# Mutating an antibody Fv against a Microbacterium ACT domain-containing protein

The starting design was an antibody Fv whose heavy chain (HC) and light chain (LC) sat across helices and adjoining loops of an ACT domain-containing protein from Microbacterium.

Target: MSAHVVEVVITGHLGPTLSCALDRYDVADRDDGTTSITGLLEDRSELRGLLGVLDDLDIEVVSVNRVTPA

Starting design: VH: QVQLVQSGAEVKKPGASVKVSCKASGYTFTDHAINWVRQAPGQGLEWIGVISSRRGESWLDQKFKDRVTITVDKSTSTAYMELSSLRSEDTAVYYCARPSLSHLGFAYWGQGTLVTVSS VL: EIVLTQSPATLSLSPGERATLSCRASESLKSNYISLVNWFQQKPGQPPKLLIHAASKLVSGVPSRFSGSGSGTDFTLTISSLEPEDFAVYFCQQVGPNSATFGGGTKVEIK

Co-folded model of the target and the binder:
């Protein structure tokens, strides 16, 4: 149960207020109209929490990947 | 446990500035943004803006962009909101608030700082 | 700019009665923040207390007599049977990409 660097890619851009709400993550807009949300996650419950927030916002998740090397 | 402790009440004259502090504890300060909200006596809540505690970048409601500055000091885990060119209409309780990571509700609030603007 | 209109401004009721509080958004809160209406309770001299997030999700420790519903432009907070401690002001809030806007509030007062 070690920490992992995880990248979540979503469709669209969050805007400054929602990006600030996700302050523990690196939130980056991409040229293809997606947004990457990257951070160190200590366990699966933290990832479930992030995905829950995105689901509450009705945001489409494109991918969830472990980023290597961390 | 998460706490947001604000500076004490202020009495100011029109045209002055006020700087309210919000000291955070019980969590990693750089993990969560700080929002500022005010409430005039007997009135509703008005969002002022938000600052990234990690990056120090802020976003303000349009009506405050020319008079409000929001800053953070990571070394003291403290956020500040400064409002300049005070008017009597700025008399309000000023709150800092933090969203939860698991949902975007403002789950944690400071105790509020009363700013009174009178001649 | 999203404007939230709460109605009624004042709701005069007795303990044990059902309270229904309305919050209407000036435009549909769909796509990026449809279920991001939050509800707060506020008592005199206190900061707001979060009750409901994401329109309908009860915050841990909040009594089950509180419930939220709605989508699009119309959102409702319901208190199934008022307790003495429930007489307070209630605010709805939207959280979106560029703002965190509050409604004007509904005061629930004892008849």
């Amino acid at each position: 149960m070690s920490a992992h660097v995880v990248e979540v890619v979503i469709t669209g851009h969050l805007g400054p207020t929602l990006s600030c709400a996700l302050d523990r993550y690196d939130v980056a807009d991409r040229d293809d109209g997606t947004t990457s949300i990257t951070g160190l996650l200590e366990d699966r419950s933290e990832l479930r929490g992030l995905l829950g927030v995105l689901d509450d916002l009705d945001i489409e998740v494109v991918s969830v990947n472990r980023v290597t090397p961390a | 446990q998460v706490q947001l402790v604000q500076s004490g009440a202020e009495v100011k004259k029109p045209g002055a500035s006020v700087k309210v502090s919000c000291k955070a504890s019980g969590y990693t300060f750089t993990d969560h943004a700080i929002n500022w909200v005010r409430q005039a006596p007997g009135q509703g809540l008005e969002w002022i803006g938000v600052i990234s505690s990690r990056r120090g970048e802020s976003w303000l409601d349009q009506k405050f962009k020319d008079r409000v500055t929001i800053t953070v000091d990571k070394s003291t885990s403290t956020a500040y909101m400064e409002l300049s060119s005070l008017r009597s209409e700025d008399t309000a309780v000023y709150y800092c608030a933090r969203p939860s990571l698991s949902h975007l509700g403002f789950a944690y609030w400071g105790q509020g700082t009363l700013v009174t603007v009178s001649s | 700019e999203i404007v939230l209109t709460q109605s009624p401004a004042t709701l005069s009721l007795s303990p044990g009665e059902r309270a229904t509080l309305s919050c209407r958004a000036s435009e549909s809160l769909k796509s990026n923040y449809i279920s991001l209406v939050n509800w707060f309770q506020q008592k005199p001299g206190q900061p707001p207390k979060l009750l409901i997030h994401a329109a309908s999700k009860l915050v841990s420790g909040v009594p089950s007599r509180f419930s939220g519903s709605g989508s699009g432009t119309d959102f409702t907070l319901t208190i199934s049977s008022l307790e003495p401690e429930d007489f307070a002001v209630y605010f709805c809030q939207q959280v979106g990409p560029n703002s965190a806007t509050f409604g004007g509030g509904t005061k629930v007062e004892i008849k």

All structures and effects of mutation were computed, not measured. Numbering runs sequentially along each chain, and residues without an HC or LC label belong to the target.

HC S52, HC S53, HC R54 and HC R55 gathered around the acidic D23, while HC A33 and HC V50 rested against C20. HC L104 met the hydrophobic V53 and L57. The light chain hydrogen-bonded to T17 and lay against L18, D56 and L57. This design was the first baseline.

## HC A33->F + LC Y33->L

HC A33 lay against C20, and LC Y33 grazed L57. The mutant was predicted to bind far less strongly than the baseline. It could not be placed reliably, so crowding by the phenyl ring remained a conjecture.

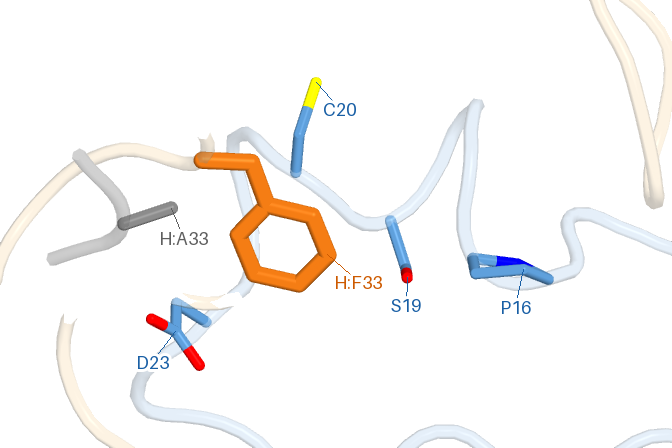
HC A33->F near P16, S19, C20 and D23, with the old side chain gray, the new one orange and target residues blue. In every panel, a dashed line is a polar contact in that particular model; the discussion ignores those that don't recur across predictions.

## HC D31->Y + HC S102->L

HC D31 touched R24 and bonded to its backbone, while HC S102 skimmed G49 and V53. Binding was expected to be about on par with the baseline, which was retained. Tyrosine still touched R24 without the bond, leucine remained peripheral, and HC L104 left L57. The lost contacts appeared dispensable.

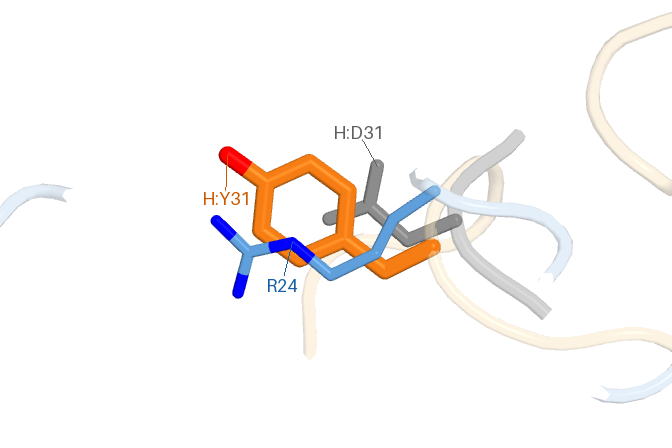
HC D31->Y beside R24.

## HC D31->S + HC S53->G

The original residues made backbone hydrogen bonds to R24 and D23, respectively. Bearing these mutations, the Fv was modelled as binding less strongly. Both bonds survived and HC R55 gained one to Y25, but packing against R24 disappeared. That loss, or glycine's flexibility, may have been responsible.

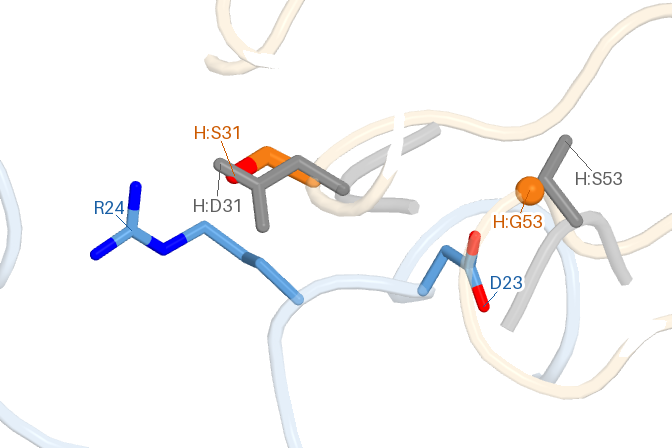
HC D31->S + HC S53->G with D23 and R24.

## HC A33->K + HC R54->F

HC A33 contacted C20, while HC R54 hydrogen-bonded to D23 and Y25 and formed a salt bridge with D26. Predicted binding fell far below the baseline. No dependable pose emerged; burying a lysine and removing a complementary charge were both plausible costs.

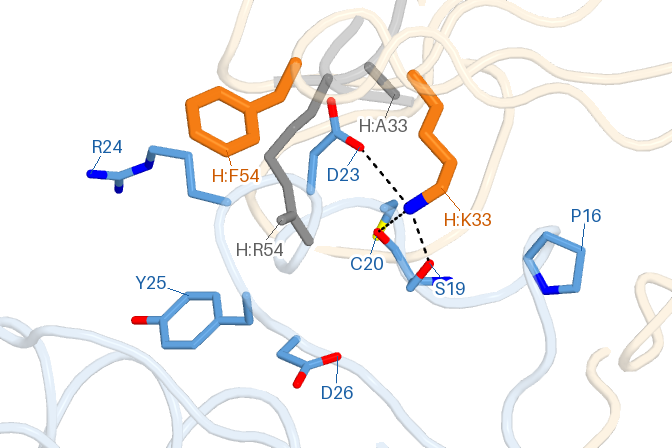
HC A33->K + HC R54->F with target residues including C20, D23, Y25 and D26.

## HC R55->K + LC P97->L

HC R55 paired with D23, and LC P97 bonded to T17 and touched L18. The mutant was expected to show weaker binding than the baseline. Lysine merely brushed V27, while leucine met L14 and G15 without bonding to T17. Losing that backbone anchor may have mattered.

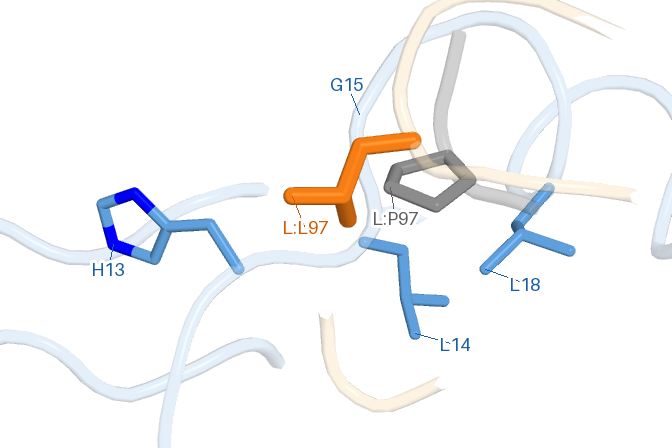
LC P97->L with H13, L14, G15 and L18.

## HC A33->N + HC S102->I

HC A33 sat on C20, and HC S102 scarcely reached G49 and V53. With these mutations, the Fv was predicted to bind much less strongly. Its placement was uncertain. Since leucine had been tolerated in place of HC S102, suspicion fell on the larger, polar replacement for alanine.

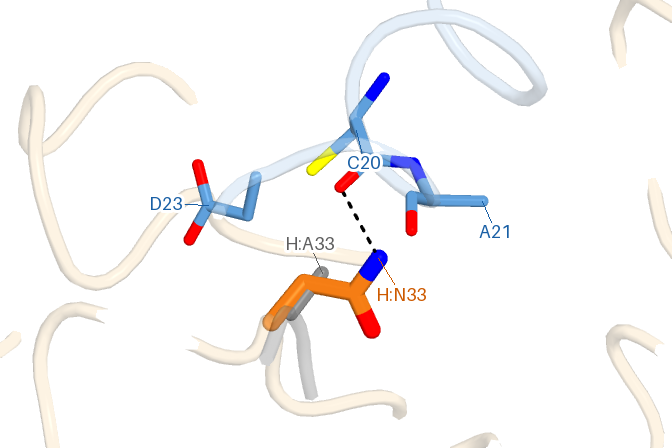
HC A33->N with C20, A21 and D23.

## HC R54->N + LC S31->N

HC R54 engaged D23, Y25 and D26, whereas LC S31 had no lasting contact. The mutant was computed to bind less strongly than the baseline. HC N54 kept only the backbone bond to D23, although LC I34 gained contact with L14. Asparagine probably lacked the reach and charge that suited D26.

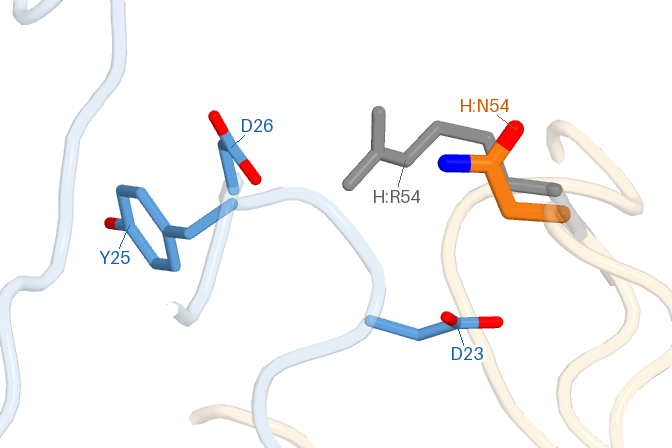
HC R54->N with D23, Y25 and D26.

## LC N32->I + LC G96->S

LC N32 grazed L57, and LC G96 lightly touched T17 and L18. The prediction was for weaker binding than the baseline. Isoleucine made no stable contact, serine added none, and HC R54 shifted a hydrogen bond from Y25 to R24. These changes offered no clear explanation.

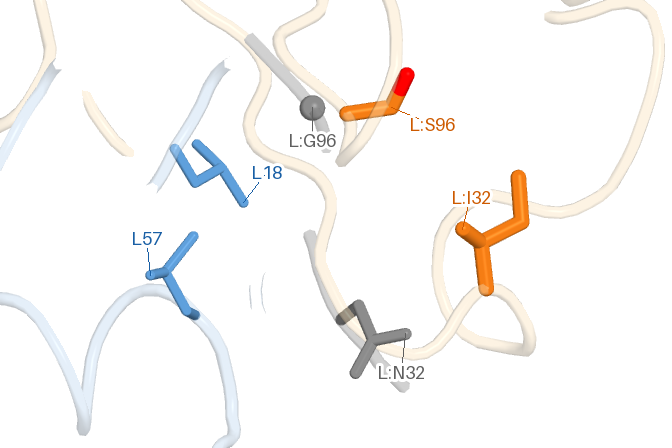
LC N32->I + LC G96->S with L18 and L57.

## HC G56->S + LC N32->G + LC V95->I

HC G56 had no regular partner, LC N32 skimmed L57, and LC V95 brushed L18. Carrying these mutations, the Fv had essentially unchanged predicted affinity, and the baseline stood. Isoleucine only grazed T17 and L18 and the other new residues made no persistent contact, consistent with a neutral result.

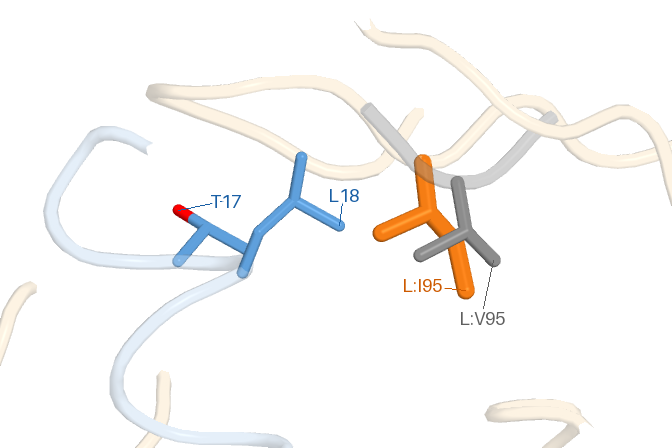
LC V95->I with T17 and L18.

## LC S35->R + LC G96->F

LC S35 lacked a stable contact, and LC G96 just reached T17 and L18. The mutant was predicted to bind less strongly than the baseline. Arginine nevertheless gained a salt bridge and hydrogen bond with D55 and lay against D56. Phenylalanine added no packing, so its bulk or the cost of desolvating charges may have outweighed those gains.

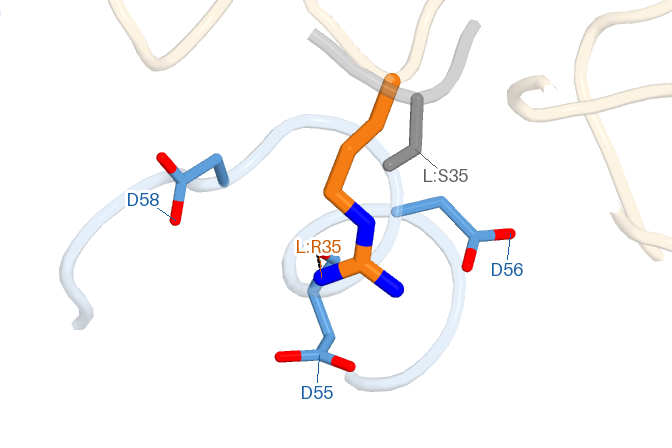
LC S35->R with D55, D56 and D58.

## HC A33->Y + LC A54->K

These alanines rested against C20 and D56, respectively. The mutant was expected to show far weaker binding than the baseline. No trustworthy arrangement was found, perhaps because either large side chain could overfill a space suited to a methyl group.

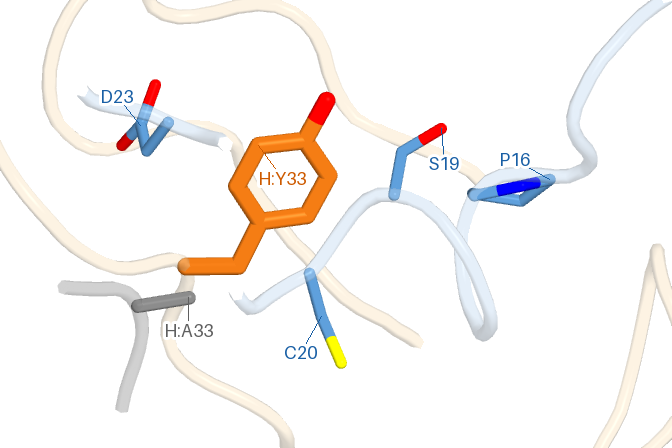
HC A33->Y with P16, S19, C20 and D23.

## LC N32->G + LC P97->E

LC N32 brushed L57, while LC P97 held T17 and touched L18. Bearing this pair, the Fv was predicted to bind more strongly and became the baseline. Glutamate met L14 and, unlike the earlier leucine, preserved the backbone pairing with T17, to which LC N98 also bonded. Glycine had no lasting contact. A better hold on T17 was a plausible reason, though neither mutation was tested alone.

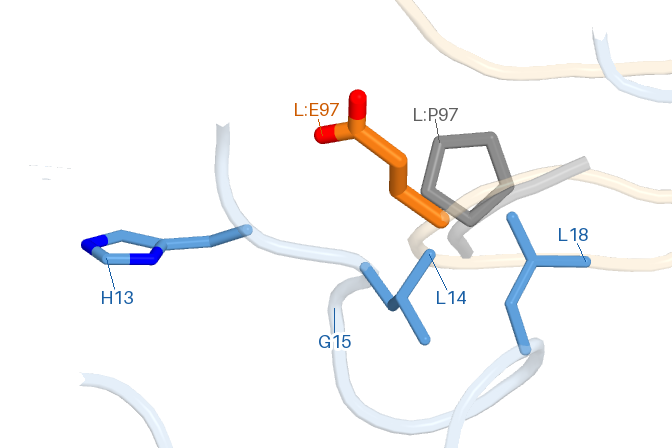
LC P97->E with H13, L14, G15 and L18.

## HC D31->G + HC A33->V

HC D31 engaged R24, and HC A33 met C20. Computed binding was far weaker than in the new baseline. Valine touched C20, A21 and D23, but glycine lost R24, and the backbones of HC S53 and HC R54 released D23. New contacts, including some to H13, did not compensate. Even valine's modest bulk may have displaced D23.

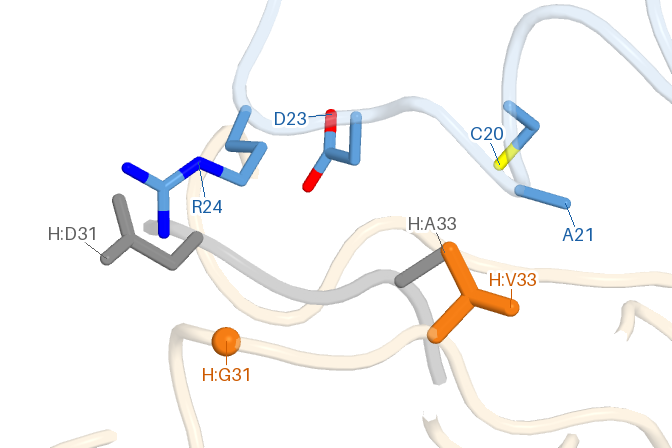
HC D31->G + HC A33->V with C20, A21, D23 and R24.

## HC G56->S + LC G96->L

HC G56 made no persistent contact, and LC G96 skimmed T17 and L18. The mutant was expected to bind more strongly than the baseline and replaced it. Serine found no partner, and leucine only brushed L14, T17 and L18. Elsewhere, HC D31 gained a salt bridge with R24, HC P99 met A21, and HC L101 met L22, while some L57 packing and the D56 salt bridge disappeared. The benefit probably came from a resettling of the interface.

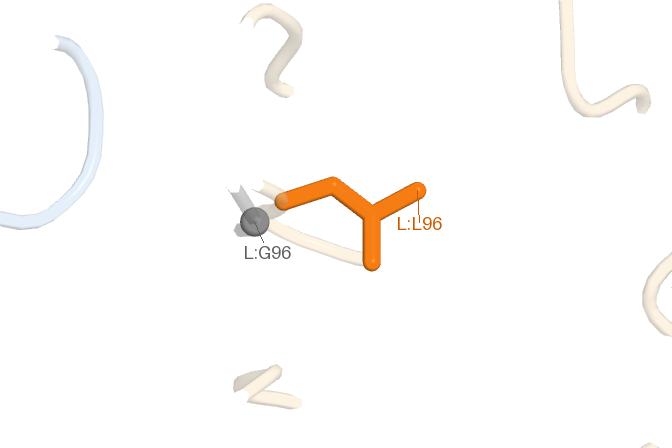
LC G96->L, with the old binder laid onto the new pose and no target residue close enough to draw.

## LC L29->P + LC K30->P + LC S31->P

None of these loop residues consistently touched the target. With the prolines, the Fv was modelled as binding more strongly and became the baseline. They made no stable contacts either, but LC V95 gained T17 and LC N98 gained P16. HC W47 left T17, LC I34 left L18, and HC R55 lost its salt bridge with D23. Proline restricts the backbone, so a stiffer loop may have helped indirectly.

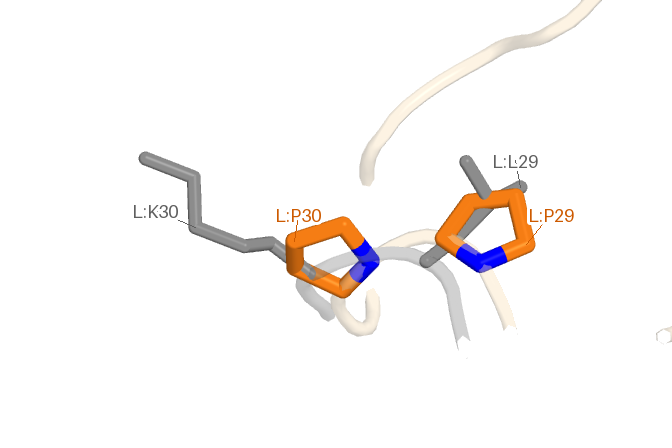
LC L29->P + LC K30->P, with no target residue close enough to draw.

## HC V50->G + HC S102->N

HC V50 lay against C20, and HC S102 grazed V53. The mutant was predicted to bind less strongly than the baseline. Glycine lost C20 and HC A33 lost contact with D23, while asparagine stayed peripheral. A gap beside C20 probably outweighed new contacts to T17 and L18.

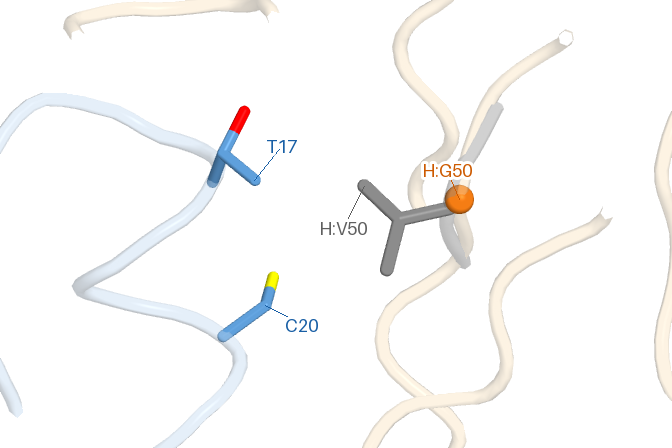
HC V50->G with T17 and C20.

## HC S53->T + HC L104->T

HC S53 bonded to D23, while HC L104 covered A21, L22 and V53. Binding was expected to be far weaker than in the baseline. HC T53 added a bond to D23, but HC T104 disengaged, and HC P99 and HC L101 lost A21 and L22. Despite light-chain gains at L18 and D58, a shorter, polar side chain apparently could not sustain this hydrophobic cluster.

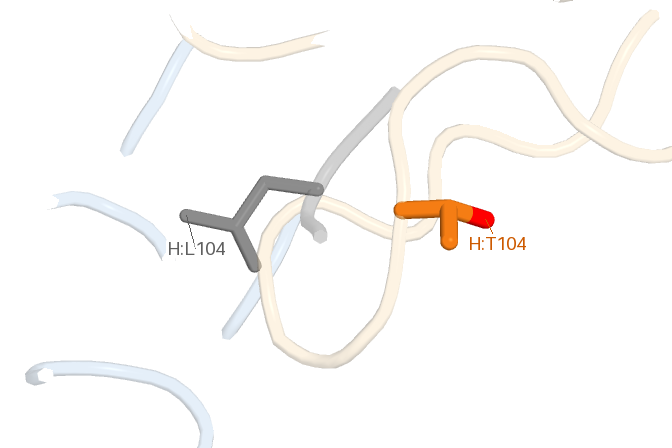
HC L104->T, with the old binder laid onto the new pose and no target residue close enough to draw.

## The final design

The best design carried HC G56->S + LC L29->P + LC K30->P + LC S31->P + LC N32->G + LC G96->L + LC P97->E. It had a confidently modelled interface and was predicted to bind far more strongly than the start.

Final design: VH: QVQLVQSGAEVKKPGASVKVSCKASGYTFTDHAINWVRQAPGQGLEWIGVISSRRSESWLDQKFKDRVTITVDKSTSTAYMELSSLRSEDTAVYYCARPSLSHLGFAYWGQGTLVTVSS VL: EIVLTQSPATLSLSPGERATLSCRASESPPPGYISLVNWFQQKPGQPPKLLIHAASKLVSGVPSRFSGSGSGTDFTLTISSLEPEDFAVYFCQQVLENSATFGGGTKVEIK

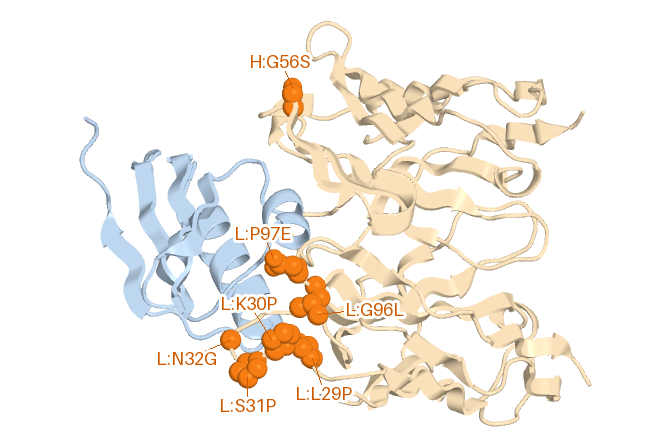
The final complex, with the target pale blue, the binder pale orange and side chains that differ from the start as orange spheres.

The predictions favored a close hydrophobic fit, with the small HC A33 and branched HC V50 against C20, and HC L104 over A21, L22 and V53. Around it they favored hydrogen bonds from HC S52 and HC S53 to D23, the long, positive HC R54 reaching D26, and a side chain such as HC D31 lying against R24.

On the light chain, they favored backbone bonding to T17, with LC E97 also reaching H13, and leucine at LC position 96. A proline-rich loop led into LC G32, LC Y33 and LC I34, which all engaged H13.

The changes to avoid were enlarging HC A33, removing the charge of HC R54, and stripping hydrophobic bulk from HC V50 or HC L104. Extra peripheral salt bridges did not ensure better predicted binding. Because mutations always came in combination, each preference remained an inference, the best supported being to keep HC A33 small.